# Designing a minibinder for a Parvularcula DUF1997 protein

The target is a DUF1997 domain-containing protein from Parvularcula.

Target sequence: MADEQTPYENLRTAISAYGEAAMENFLRCRAFGHAVAVGLNGYLKAPQACVSLVPPDGPFNPAETYGDKAFSYDPARPIRLEPIAFGISVTVPNEEDSGSLWIRSAVMVEVKDERFEVMVANQPIVRVPLEFTGNLEPVYETLMAEFLRMFRKELADFGDPKYQNRIGFVPLLPEESE

Starting minibinder: SGKKIVEDKLEEAKDHPKAEELRQLAEYIKANADKMTPEQLIKKMKEAWSIAAEVFAPKNIAAFYTFMNGLIQWVQ

Modelled complex:
Amino acid sequence: MADEQTPYENLRTAISAYGEAAMENFLRCRAFGHAVAVGLNGYLKAPQACVSLVPPDGPFNPAETYGDKAFSYDPARPIRLEPIAFGISVTVPNEEDSGSLWIRSAVMVEVKDERFEVMVANQPIVRVPLEFTGNLEPVYETLMAEFLRMFRKELADFGDPKYQNRIGFVPLLPEESE
Amino acid sequence: SGKKIVEDKLEEAKDHPKAEELRQLAEYIKANADKMTPEQLIKKMKEAWSIAAEVFAPKNIAAFYTFMNGLIQWVQ
């Protein structure tokens, strides 16, 4: 007996295949984002953990742990097959003033042609194998280029309030006021 | 929380013949996610996708997606 599906069954099969692909894409991009955050800390050779995975835009606290909230992901809806965004924040403590400087860059990533395509602002697109262990250095270099560009632009755009979401200070007043 | 979503949906479907299989797979994935490569995790999540589609999707497609989103959250 031929195992033909009705048009409705064909549509349901296509919807399921799309959802499964969207789940796979999100899981790959999530693993990628966590690996970038961990690896960037080692790349910086910072004396302490200074890299946080944070939301890619909007207000954030560099000290907060966001988990999946750091990604462009809505748990109340089916996952779409689309590029996934996350934010990378670097925090540098101020030794003399008891505060911290933070900087954030958004990262957009998608799986295309069995590789990650990584977009950081207007930097050149970075392509990384799906097996990304040992292959993330170009991503770190791209993030550093963007962080350095942002500080250089902040120096040029002194006083422009629209850059507060990219570079800022975390005061220590609540912990120092104990 | 992802765990609570998964548990609530499995309780709603406890009468389905494959509900216990799905529960055991979800718990296995959560318990071992930090020891899996991304490819291993994706393979297991695709297995969960297939079983969850059988358990939930014939009657309630919204419950299917709610369960899978809950599992994704739980195994982060």

Every structure and every change in binding described here is a computed prediction rather than a measurement.

## The binder's C-terminal end

The first design makes the swap Ile72Phe in the binder's fourth helix, where isoleucine rests against the target's Met23, Phe26 and Tyr73 and forms a backbone hydrogen bond with Arg30. With this swap, the parent sequence is predicted to remain by far the better binder. No reliable bound arrangement emerges, perhaps because the ring is too bulky for the site.

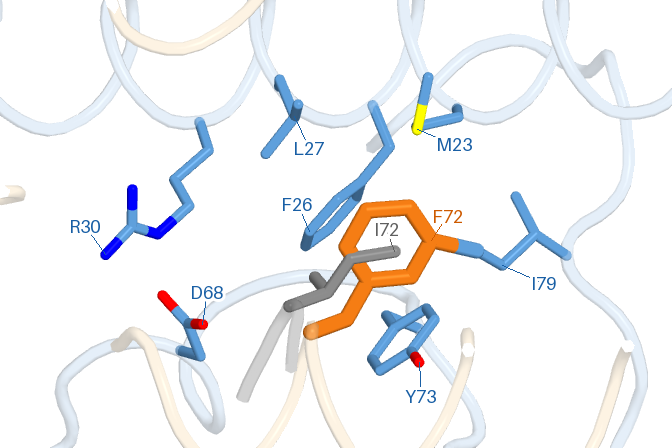
Ile72Phe near the target's Met23, Phe26 and Tyr73, with the old side chain gray, the new one orange and target residues blue. Throughout, dashed lines are the polar contacts of just the one model drawn; only those that persist from model to model count as bonds in the text.

Gln76Glu alters the binder's terminal residue, which lies against the target's Gly67 and Asp68 and hydrogen-bonds to the Asp68 backbone. The computed outcome is positive for binding. Glutamate touches Arg30 and Asp68. The positive arginine may suit it, but Asp68 shares its charge, so the contacts explain the gain only partly. Glu76 is carried forward.

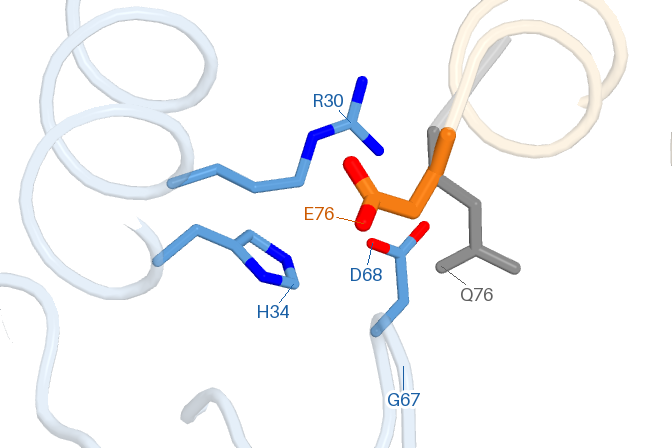
Gln76Glu with the target's Arg30, Gly67 and Asp68.

## The face of helix 3

Glu39Lys reverses the charge of a binder residue that forms a salt bridge with the target's Arg28. The predictions suggest this renders the binder less potent than the parent sequence. Lysine only grazes Glu131, while the binder's Ala57 gains a backbone hydrogen bond to Arg12. A positive charge beside Arg28 is probably unfavorable.

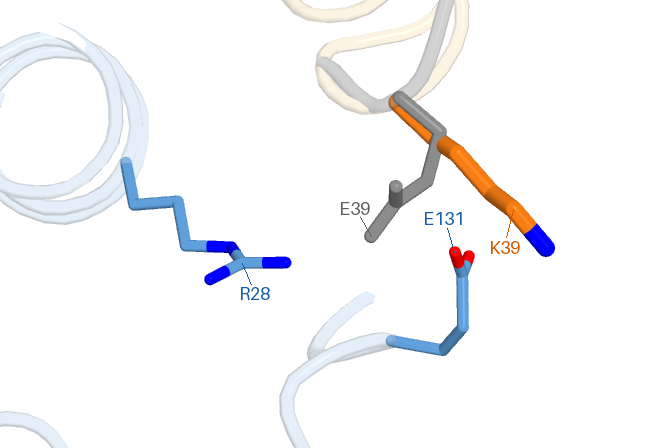
Glu39Lys with the target's Arg28 and Glu131.

Trp49Tyr replaces a binder ring that covers the target's Gly19, Glu20 and Met23 and hydrogen-bonds to Ser16. The new design is expected to match the parent sequence. Tyrosine covers the same residues and bonds to the backbone of Ser16 and Glu20, so either polar aromatic seems adequate. Trp49 stays.

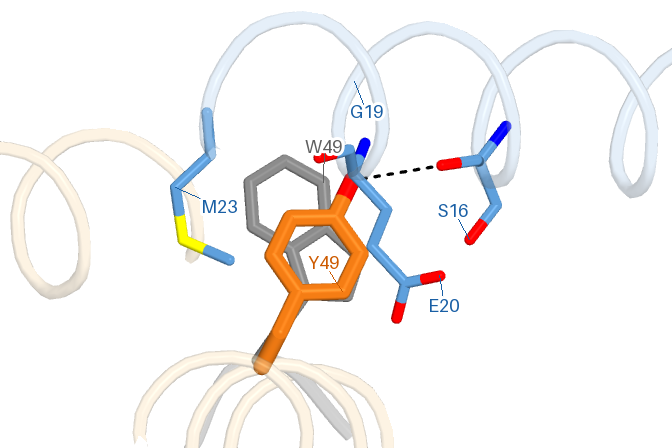
Trp49Tyr with the target's Ser16, Gly19, Glu20 and Met23.

## Helix 4 and an outlying loop

Gln73Trp enlarges a binder residue whose only partner is the target's Pro75. Against the parent sequence, the modelled effect on binding is negative. Tryptophan adds the target's Asp68, Lys69 and Tyr73, but the binder's Glu76 loses touch with Arg30. The larger ring may disturb the seating of the helix end.

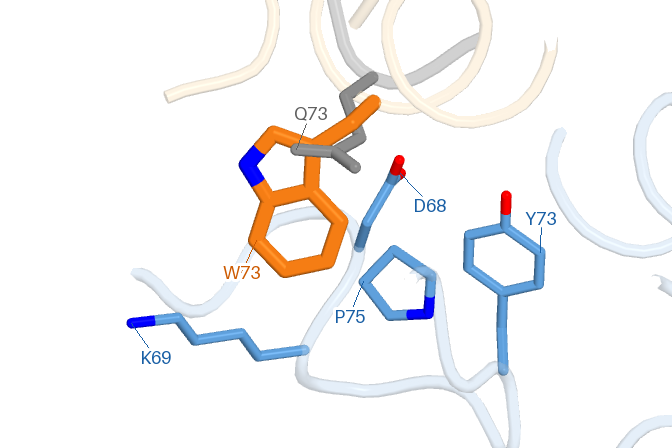
Gln73Trp with the target's Asp68, Lys69, Tyr73 and Pro75.

Ile72Glu puts an acid where the binder's isoleucine meets the target's Met23 and Phe26. This is predicted to make the binder far less potent, and no bound position can be assigned with confidence. Burying a charge among these nonpolar side chains would probably be costly.

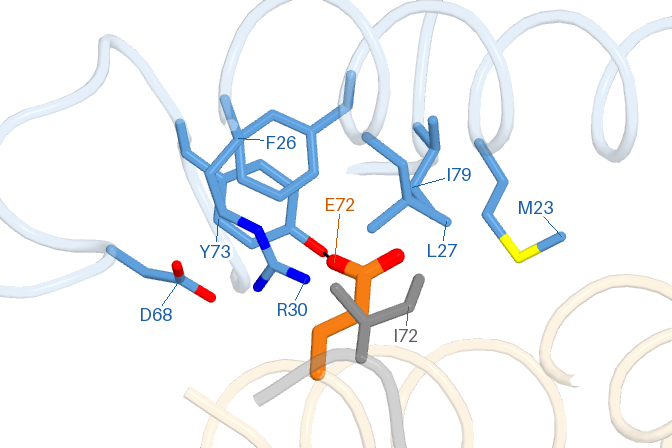
Ile72Glu near the target's Met23, Phe26 and Arg30.

Asp15Gly removes the side chain of a binder loop residue with no consistent target contact. The parent sequence is predicted to be matched as a binder. Glycine likewise has no lasting partner, as suits a position outside the interface, and the swap is not kept.

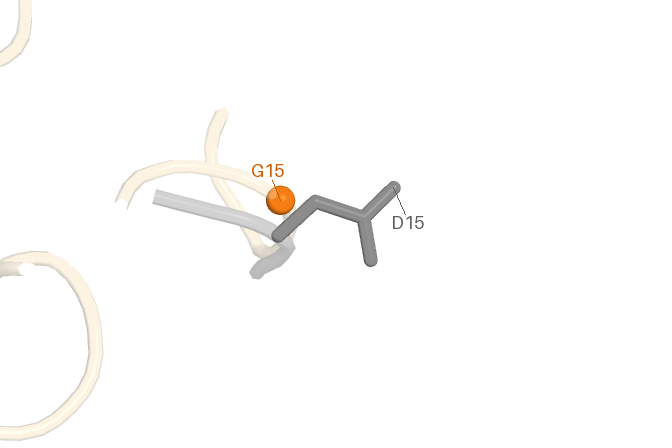
Asp15Gly, with no target residue near enough to be drawn.

Asn69Trp replaces the binder asparagine that hydrogen-bonds to the backbone of the target's Pro75 and Arg77. The computed result is unfavorable for binding. Tryptophan lies against the target's Ala22, Met23, Phe26, Tyr73 and Ile79, but both bonds disappear, and the binder's Tyr65 shifts from Pro78 to Ile79. The added nonpolar contact apparently cannot replace a polar anchor to the target's loop.

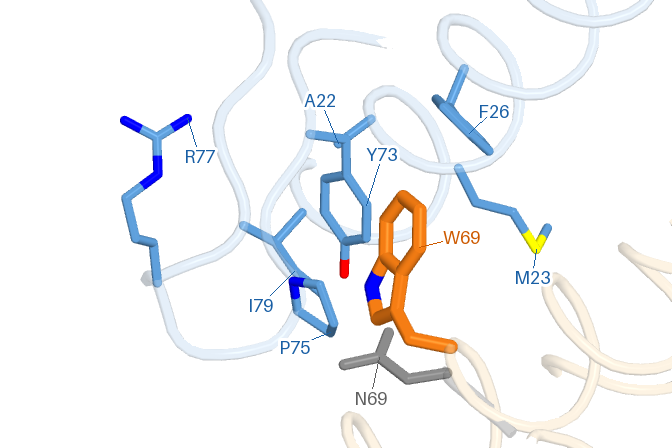
Asn69Trp with the target's Met23, Phe26, Tyr73, Pro75 and Arg77.

Gln73Tyr revisits the binder glutamine resting on the target's Pro75. The swap is expected to leave the binder less potent than the parent sequence. Tyrosine keeps Pro75 and adds the target's Asp68 and Tyr73, while the binder's Tyr65 and Ile72 also gain contacts. These gains do not explain the decline, though the parallel with tryptophan suggests that large rings fit poorly here.

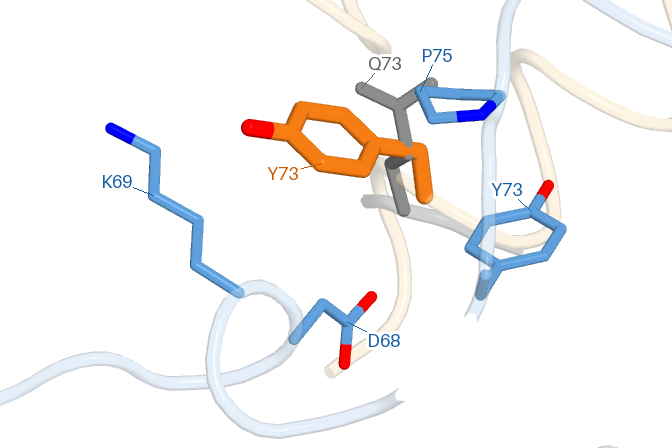
Gln73Tyr with the target's Asp68, Lys69, Tyr73 and Pro75.

Phe64Leu shrinks a binder residue in helix 4 that makes no persistent target contact. With this swap, the parent sequence is predicted to be outperformed. Leucine touches the target's Ser16, the binder's Trp49 bonds to the Ser16 backbone, and its Ile61 and Tyr65 engage Ile15. Meanwhile Ile72 loses Met23, and both Ile72 and Glu76 lose Arg30. The smaller side chain may let the binder settle closer around Ile15 and Ser16. Leu64 joins Glu76 in the parent sequence.

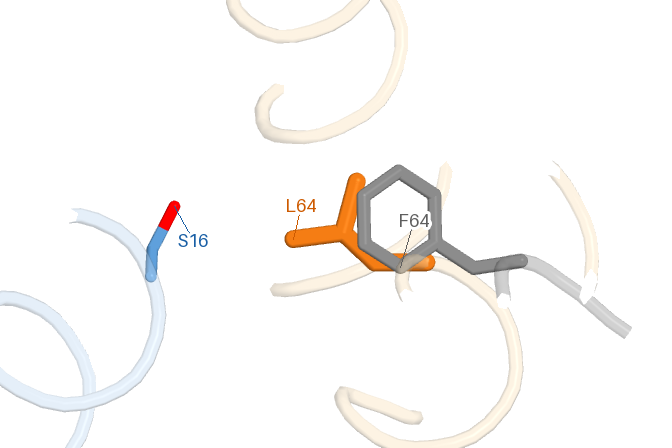
Phe64Leu with the target's Ser16.

## Around the target's Arg28 and Arg30

Glu39Leu removes the binder's charge from the salt bridge with the target's Arg28. The computed outcome is essentially flat for binding. Leucine merely brushes Arg28, which suggests that the bridge is dispensable and that lysine's earlier penalty came from its positive charge. Glu39 is retained.

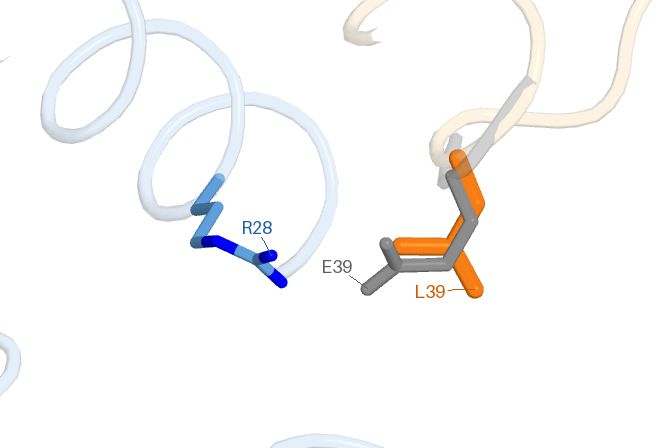
Glu39Leu with the target's Arg28.

Glu76Leu replaces the binder's terminal glutamate, which now touches the target's Asp68 and bonds to its backbone despite their like charges. The predictions leave the binder about equally potent. Leucine turns to Phe26 and Arg30, while the binder's Asn69 loses its bond to Pro75 and Ile72 loses Phe26. Gains and losses may cancel, and the acid is evidently not essential. Glu76 stays.

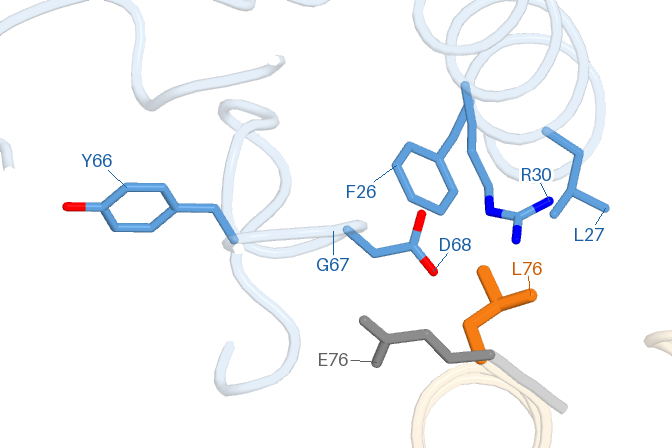
Glu76Leu with the target's Phe26, Arg30 and Asp68.

Glu39Asp shortens the binder acid paired with the target's Arg28. The design is expected to bind about as well as the parent sequence. Aspartate preserves the salt bridge, though it sits near the similarly charged Glu131. Side-chain length seems to matter little, and the swap is set aside.

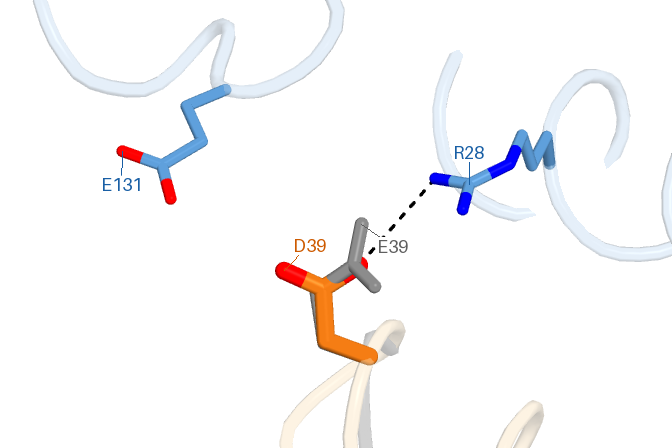
Glu39Asp with the target's Arg28 and Glu131.

## The target's central helical surface

Ile42Lys introduces a charge where the binder's isoleucine nestles against the target's Glu24, Leu27 and Arg28. The modelled outcome is strongly negative for binding. Lysine forms a salt bridge with Glu24, but it loses Leu27 and lies near the positive Arg28, whose bridge to the binder's Glu39 breaks. Since that bridge appears dispensable, lost nonpolar packing and repulsion are the likelier causes.

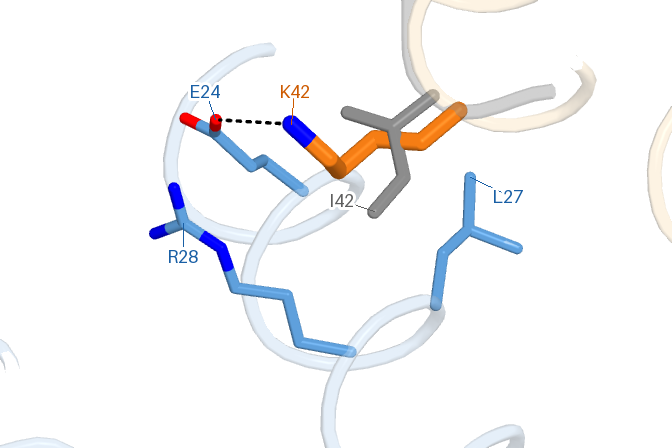
Ile42Lys with the target's Glu24, Leu27 and Arg28.

Ile72Phe is tried again, now in a parent sequence carrying Leu64 and Glu76, whose isoleucine touches the target's Phe26 and Tyr73. The swap is predicted to render the binder much less potent. This time the ring can be placed, against Met23, Leu27 and Tyr73 but away from Phe26. Taken with the glutamate result, this suggests that the site selects for shape as well as nonpolar character.

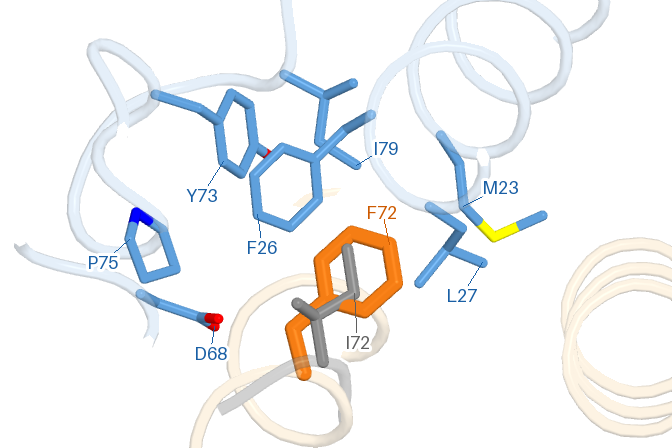
Ile72Phe with the target's Met23, Phe26, Leu27 and Tyr73.

## Near the target's Arg12 and Ile15

Lys59Pro changes a binder residue in helix 3 that only skims the target's Arg12. The parent sequence and this design are predicted to be evenly matched. Proline makes no regular contact, while the binder's Ile72 regains Met23. The lysine seems to contribute little at this edge, and the swap is not adopted.

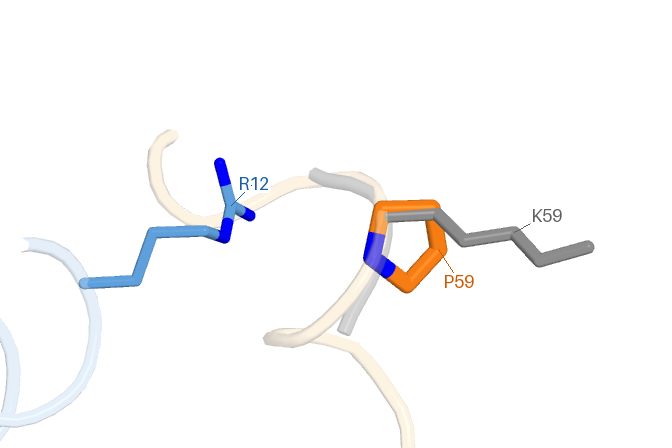
Lys59Pro with the target's Arg12.

Tyr65Phe removes the hydroxyl from a binder ring that lies against the target's Ile15, Gly19, Pro78 and Ile79, with hydrogen bonds to the backbone of Ile15 and Gly19. The computed outcome is favorable for binding. Phenylalanine keeps the same packing partners without those bonds, and the binder's Ala57 comes to rest on Arg12. In this largely nonpolar site, the bonds may not have repaid the cost of stripping water from the hydroxyl. Phe65 is kept.

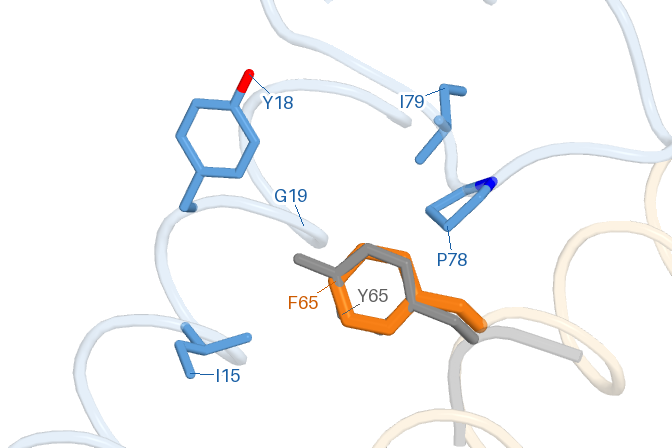
Tyr65Phe with the target's Ile15, Gly19, Pro78 and Ile79.

## The interface as a whole

The best design combines Gln76Glu, Phe64Leu and Tyr65Phe. Its interface is modelled with confidence, and it is predicted to bind far better than the starting minibinder.

Final sequence: SGKKIVEDKLEEAKDHPKAEELRQLAEYIKANADKMTPEQLIKKMKEAWSIAAEVFAPKNIAALFTFMNGLIQWVE

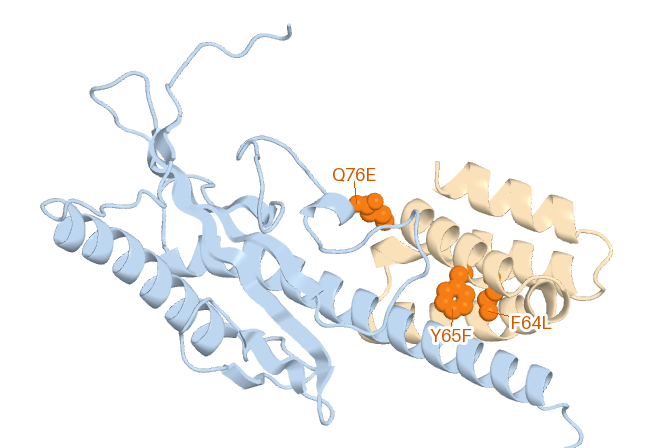
The final complex, with the target pale blue, the binder pale orange and the side chains that differ from the start as orange spheres.

The predictions favor nonpolar side chains of fitting size along the target's helical surface. The binder's Ile42 against Leu27 and Ile72 against Phe26 and Tyr73 are the most sensitive positions tested. Position 49 accepts tryptophan or tyrosine over Gly19, Glu20 and Met23, and position 65 prefers phenylalanine to tyrosine between Ile15 and Pro78. Leucine is favored over phenylalanine at 64, perhaps indirectly, since its own contact does not persist in the final model. The binder's Met45 and Met68 on Met23, and its Lys46 paired with Glu24, also contribute contacts but are untested.

Among polar positions, the predictions favor keeping the binder's Asn69 bonded to the target's loop at Pro75 and Arg77, with Gln73 beside it. Position 76 takes glutamate or leucine, and position 39 takes either acid or leucine. The swaps to avoid are lysine at 39 or 42, glutamate or phenylalanine at 72, and large rings at 69 or 73, which add contacts yet weaken predicted binding.